Sizing up side chains in a minibinder for a DnaD domain protein

The target was a DnaD domain-containing protein from Bacillota.

Target sequence: MKNKIYNEPYFDRIGWILENIEKSQLTSIEALVVLQLEHMQKNKIPFDLDVLARRCKVDVELIDLILESLRAKDYLCIEVQTSTIVYDLEGLFDHPETLATTDEEVFRIFEQEFGRPLSSTEIDKLIDWLKNAGAQFCIHALREAVMYRKLSFGYIDKVLSQWLKSGVTLEQLNEGRRNDDAND

Starting minibinder: SSSSSSSSRRLRRRYRRRARLRRAARGGMRELQAIAKLFEEGGLSAEEAAELQEEFKFLAEEINAILRELRQ

Folding the sequences together gives this model.
Amino acid sequence: MKNKIYNEPYFDRIGWILENIEKSQLTSIEALVVLQLEHMQKNKIPFDLDVLARRCKVDVELIDLILESLRAKDYLCIEVQTSTIVYDLEGLFDHPETLATTDEEVFRIFEQEFGRPLSSTEIDKLIDWLKNAGAQFCIHALREAVMYRKLSFGYIDKVLSQWLKSGVTLEQLNEGRRNDDAND
Amino acid sequence: SSSSSSSSRRLRRRYRRRARLRRAARGGMRELQAIAKLFEEGGLSAEEAAELQEEFKFLAEEINAILRELRQ
């Protein structure tokens, strides 16, 4: 039991979260959920999955996925105590920094962009992509689909196939958000 | 190729298992919230309140076990 600076009354926890999103593993929607959780805790609004989903303007299924992602990153702890559900964000305040992307993280990123759990066929397809192209290519292809508003497994498959056929490297993709502007 | 296929099956099984655990935790949390509302509304006999408190405790233990498993 050590006193943490972020538990002091004068500490601006919302401001800290806003300042530290960039260096964290938080996605944009995860950041919104974290901000809502902090606000609800400060205002003594009881934890409720349906309330949180409404406040974040997403389906409760997406809230489930986001909370699991936050727990997997060790940012969020949830526990049921004698008469209430309690949670804390100590992990985020203690260790905000980005970790390497795992295959499991790719699934969570896909779920968040599609706003739902993946179907059996989609799971199998993503596993195949992870095996043949790797996590970083999958994430780049997903971002391509979002950017061009063609968010589908069919389009992502075409993008990955074209990149692998053309010999596109991760260095090119990492460097060049601008490559799409210049060529395709 | 067969070791890739084995790794793929384990990853798929883990994904589906975690999805089931998430749904179970959500269902349990909603049930706890329903019990909590009954206490807030009042009108429970001493026997009814004791039974609901035991049910709450049982569910809480199950939900916390699920949440610990999901954390791994």

Every structure and outcome here came from prediction, and none was measured.

In round 1, F56W ranked far better than the starting design. On the binder's second helix, F56 had rested against the target's V80, T82 and S83. Tryptophan kept those contacts, reached T84, and hydrogen bonded to the target backbone at Q81 and T82. Its larger ring and its NH group, which phenylalanine lacks, probably suited this strand and loop. The W56 variant became the working design.

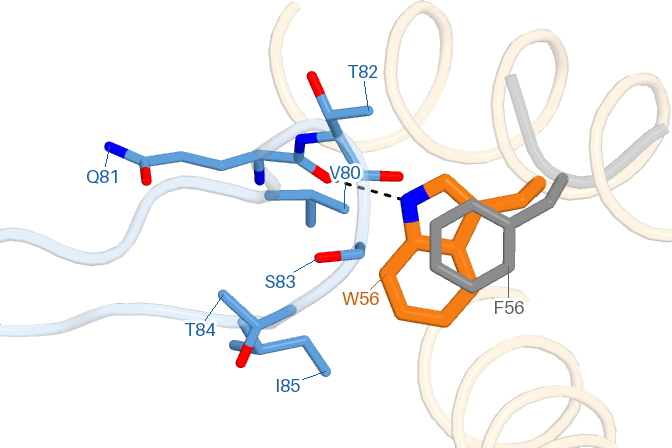
F56W beside target V80 through I85, with the old side chain in gray, the new one in orange and target residues in blue. Here and below, any dashes link polar atoms that lie close in one sampled model; the description keeps to bonds found in a majority of the models.

Round 2 tried N64Y, also on the second helix, and it ranked far worse. Asparagine had touched the target's V80 and hydrogen bonded to its backbone. Tyrosine did both and added contact with target E79, but the binder's I63 lost V80 and its Q33 lost a hydrogen bond to target D48. The bulky ring may have disturbed how the helices sat. N64 stayed.

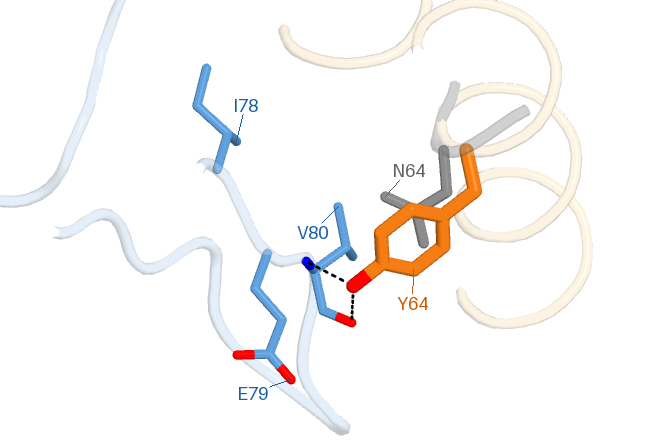
N64Y with target I78, E79 and V80.

R18N, on the first helix, was predicted to be tolerated in round 3. Arginine had formed salt bridges with target E68 and E104, while asparagine made no lasting contact. The arginine had also sat near the target's positively charged R108, so losing that repulsion may have offset losing the bridges. The working design kept R18.

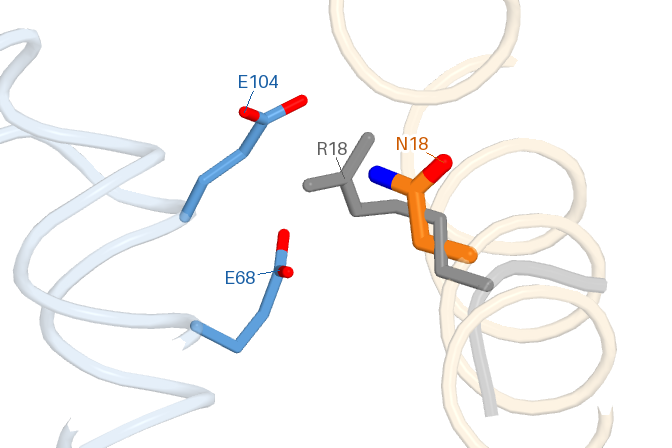
R18N with target E68 and E104.

The ranking hardly moved with L11Q in round 4. Leucine, early in the first helix, had lain against target F107 and I127, and the more polar glutamine retained only I127. That hydrophobic contact with F107 seemed dispensable, though the substitution was not adopted.

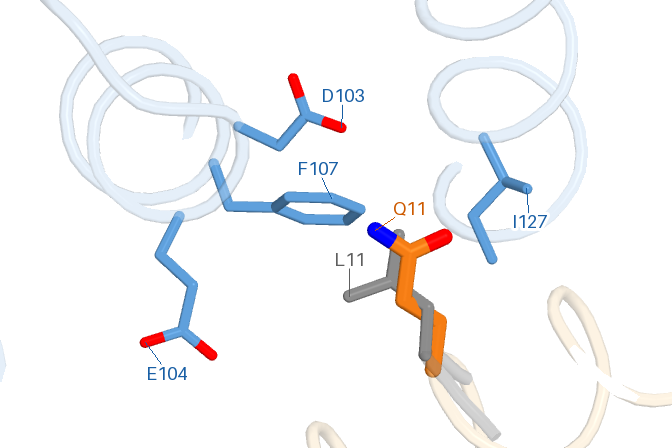
L11Q with target D103, E104, F107 and I127.

Round 5 brought R16A, which ranked level with the working design. Shortening this first-helix side chain removed a hydrogen bond to target S120. The bond apparently contributed little, perhaps because water can readily satisfy such polar groups. R16 remained.

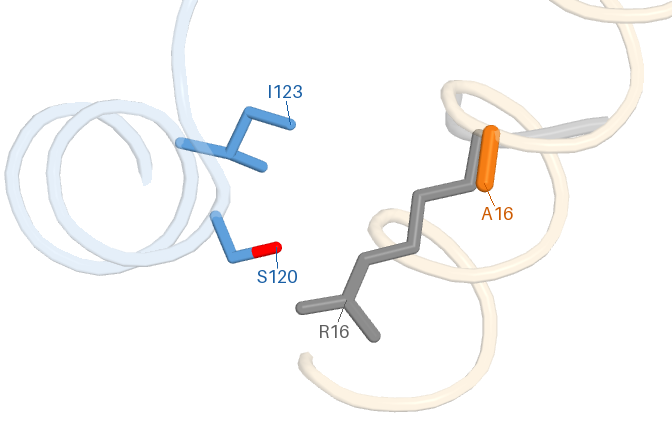
R16A with target S120 and I123.

In round 6, S8Y was predicted to be tolerated. Near the binder's N-terminus, serine had only grazed target I127, whereas tyrosine spread across I127, L130 and K131. Meanwhile the binder's L11 lost I127, so the ring may have replaced some contact as well as adding it. It was not carried forward.

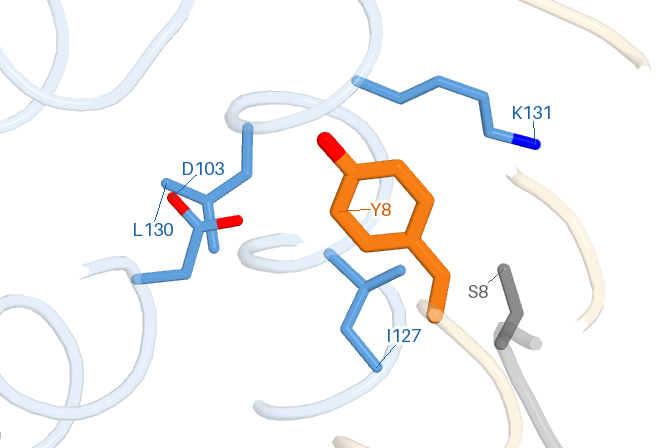
S8Y with target D103, I127, L130 and K131.

R14K ranked neither better nor worse in round 7. Like arginine, lysine reached from the first helix to lie against target E104 and form a salt bridge with it. Either long, positive side chain seemed to serve, and R14 was retained.

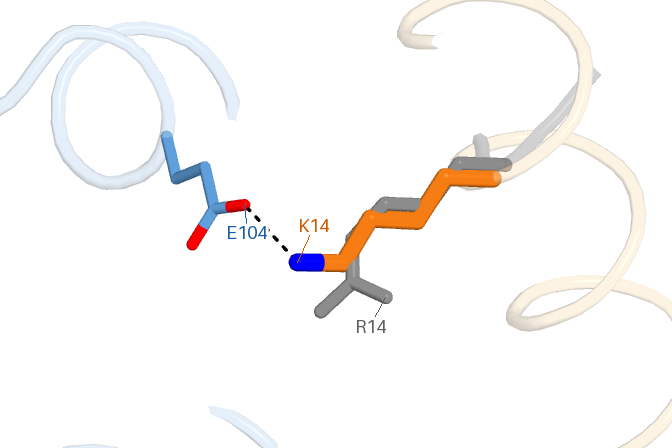
R14K with target E104.

Round 8 introduced A36R, which was predicted to be advantageous. Alanine, far along the first helix, had made no consistent contact. Arginine reached a target loop, leaning on P46 and forming a salt bridge with D48. Its length and positive charge probably explained the gain. The binder's R22 also picked up a bridge to target E111, but that had appeared in earlier rounds without improving the ranking. A36R joined F56W in the working design.

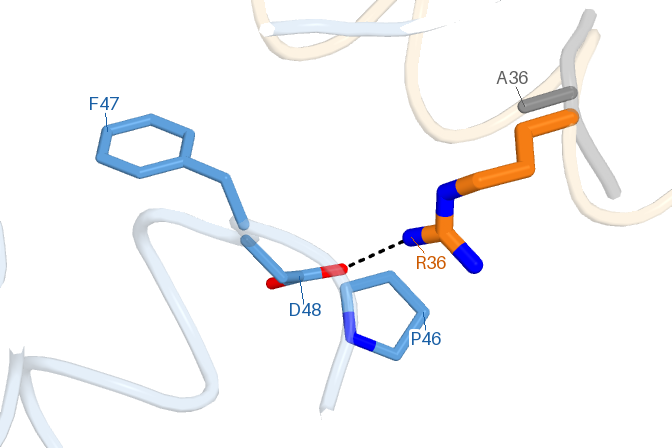
A36R with target P46, F47 and D48.

With R30Q, round 9 left the ranking about where it was. This first-helix arginine had paired with target D50 and touched V60, while glutamine merely brushed those residues and L49. The salt bridge looked optional, despite lying close to the one just gained. R30 stayed.

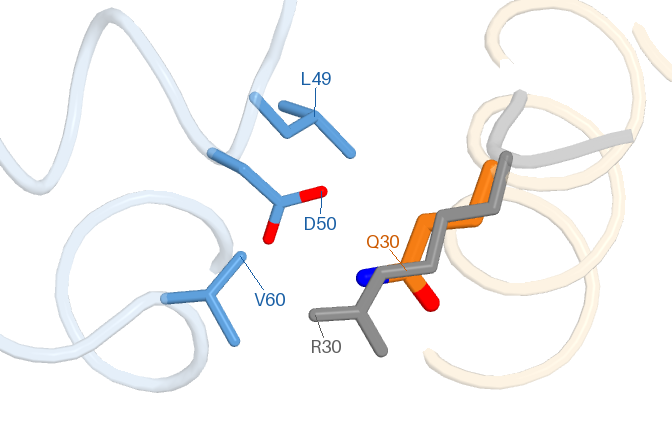
R30Q with target L49, D50 and V60.

R16Y, in round 10, was predicted to be tolerated. Tyrosine preserved arginine's hydrogen bond to target S120 and added ring contacts with S120 and I123. Since neither alanine nor tyrosine shifted the outcome, binder position 16 appeared permissive. Arginine was kept.

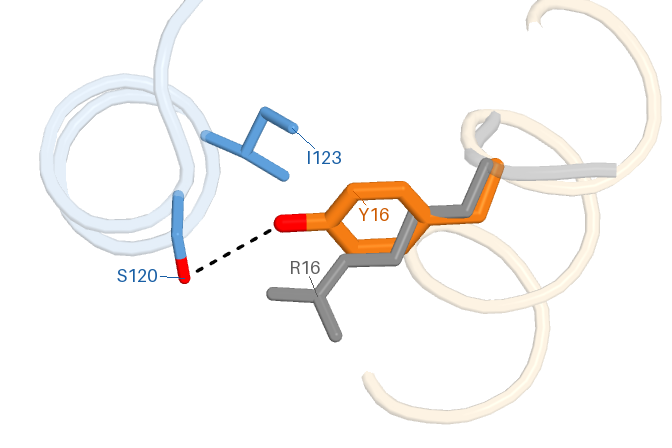
R16Y with target S120 and I123.

In round 11, M29V ranked much like the working design. From the first helix, methionine had stretched across the hydrophobic target residues L49, V80 and I85. The shorter valine reached only L49. The contacts did not explain why this cost so little, and M29 was left in place.

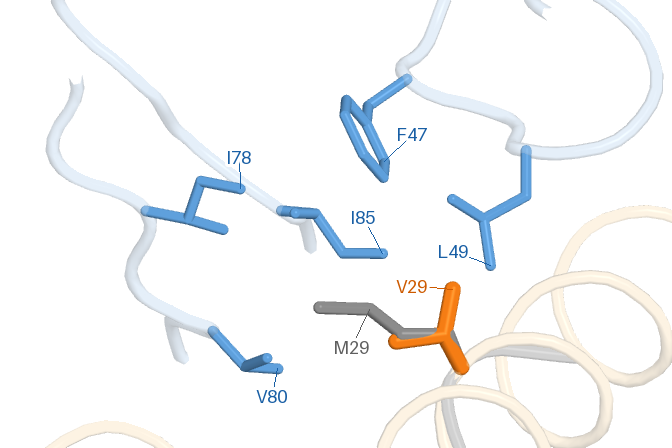
M29V with target F47, L49, I78, V80 and I85.

L70M made no clear difference to the ranking in round 12. At the end of the second helix, leucine had skimmed target E68 and R71. Methionine settled against E68, but a nonpolar chain probably had little to gain beside a charged residue. It was set aside.

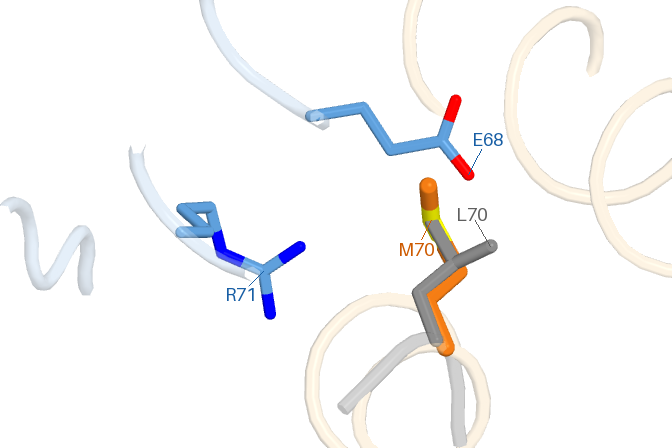
L70M with target E68 and R71.

Round 13 tested K37A, and it was predicted to be tolerated. Lysine had only fleeting contact with target D48, and alanine had no regular partner. The neighboring R36 already supplied the salt bridge there, which may have left K37 with little to do. The working design was unchanged.

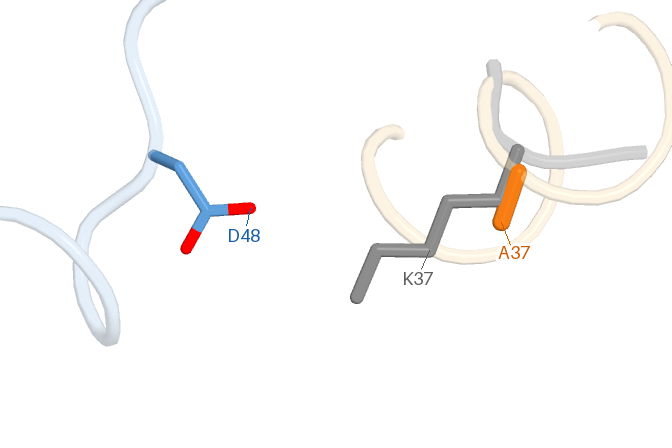
K37A with target D48.

Y15I ranked on a par with the working design in round 14. This first-helix tyrosine had contacted target F107, E111, L118 and I123, with hydrogen bonds to E111 and the L118 backbone. Isoleucine lost those bonds, kept F107 and I123, and touched E104. Hydrophobic contact may have been enough here, but Y15 was retained.

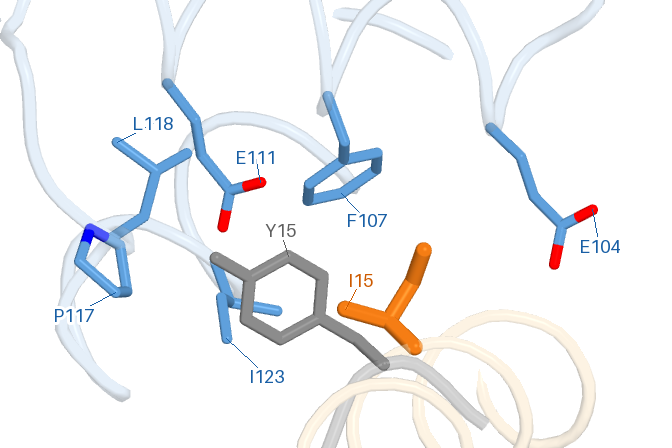
Y15I with target E104, F107, E111, P117, L118 and I123.

In round 15, R22F was predicted to be severely damaging. From the middle of the first helix, arginine had lain along target D64, L65 and E68, with salt bridges to E68 and E111. Phenylalanine could form neither bridge and instead touched target L67, E68 and R71. The binder's Y15 also lost its contacts with target L118. An uncharged ring in this acidic patch probably unsettled the surrounding interface, and R22 stayed.

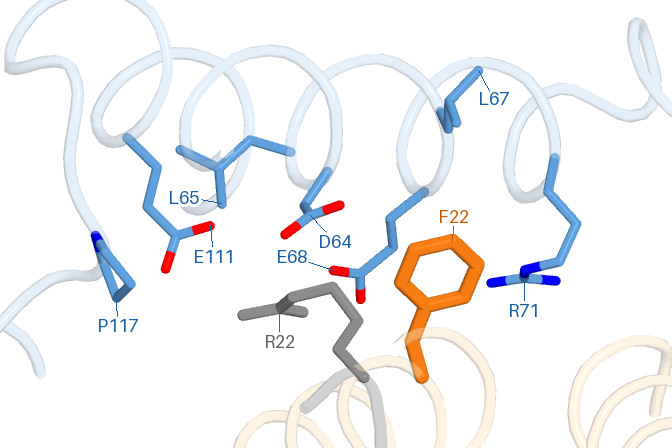
R22F with target D64, L65, L67, E68, R71, E111 and P117.

Round 16 returned to N64Y, now alongside R36, and it ranked far worse. This time tyrosine held no stable contact, giving up asparagine's backbone hydrogen bond to target V80. The binder's M29 lost target V80 and I85, and its R36 lost P46. As the substitution had fared badly both with and without that bond, bulk seemed the likelier problem. N64 was kept.

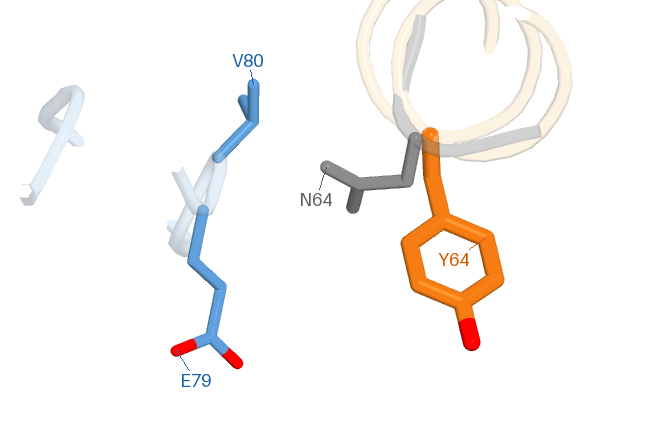
N64Y with target E79 and V80.

The best design overall carried F56W/A36R. It ranked far better than the start, and its interface was predicted with confidence.

Final minibinder: SSSSSSSSRRLRRRYRRRARLRRAARGGMRELQAIRKLFEEGGLSAEEAAELQEEWKFLAEEINAILRELRQ

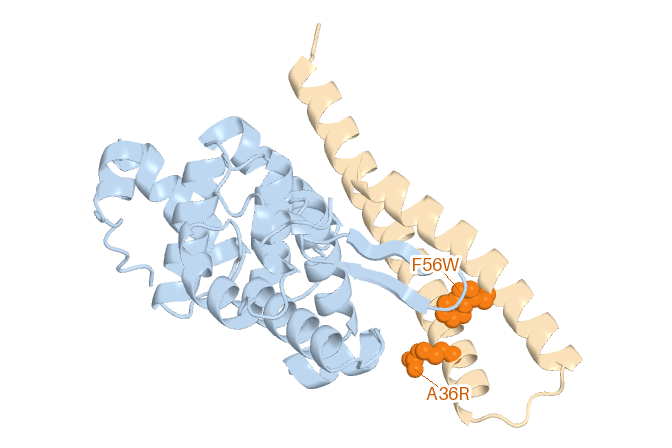
The final complex, with the target in pale blue, the binder in pale orange and the side chains that differ from the start as orange spheres.

The predictions favored a binder that fitted closely around the target's V80 and the loop after it. Tryptophan at binder position 56 gave the largest gain, combining a broad ring with backbone hydrogen bonding, and compact asparagine was strongly preferred to tyrosine at 64. The binder's L32, A60, I63 and L67 supplied nonpolar contact around target I78, V80 and I85, though they were never varied.

Positive charge was favored at particular sites: R22 facing target E68 and E111, and R36 facing D48. Single substitutions at binder positions 8, 11, 14, 15, 16, 18, 29, 30, 37 and 70 changed little, even when they added contacts or removed salt bridges. For this target, the predictions argued for keeping W56, N64, R22 and R36, and for avoiding bulky aromatic rings at 22 and 64.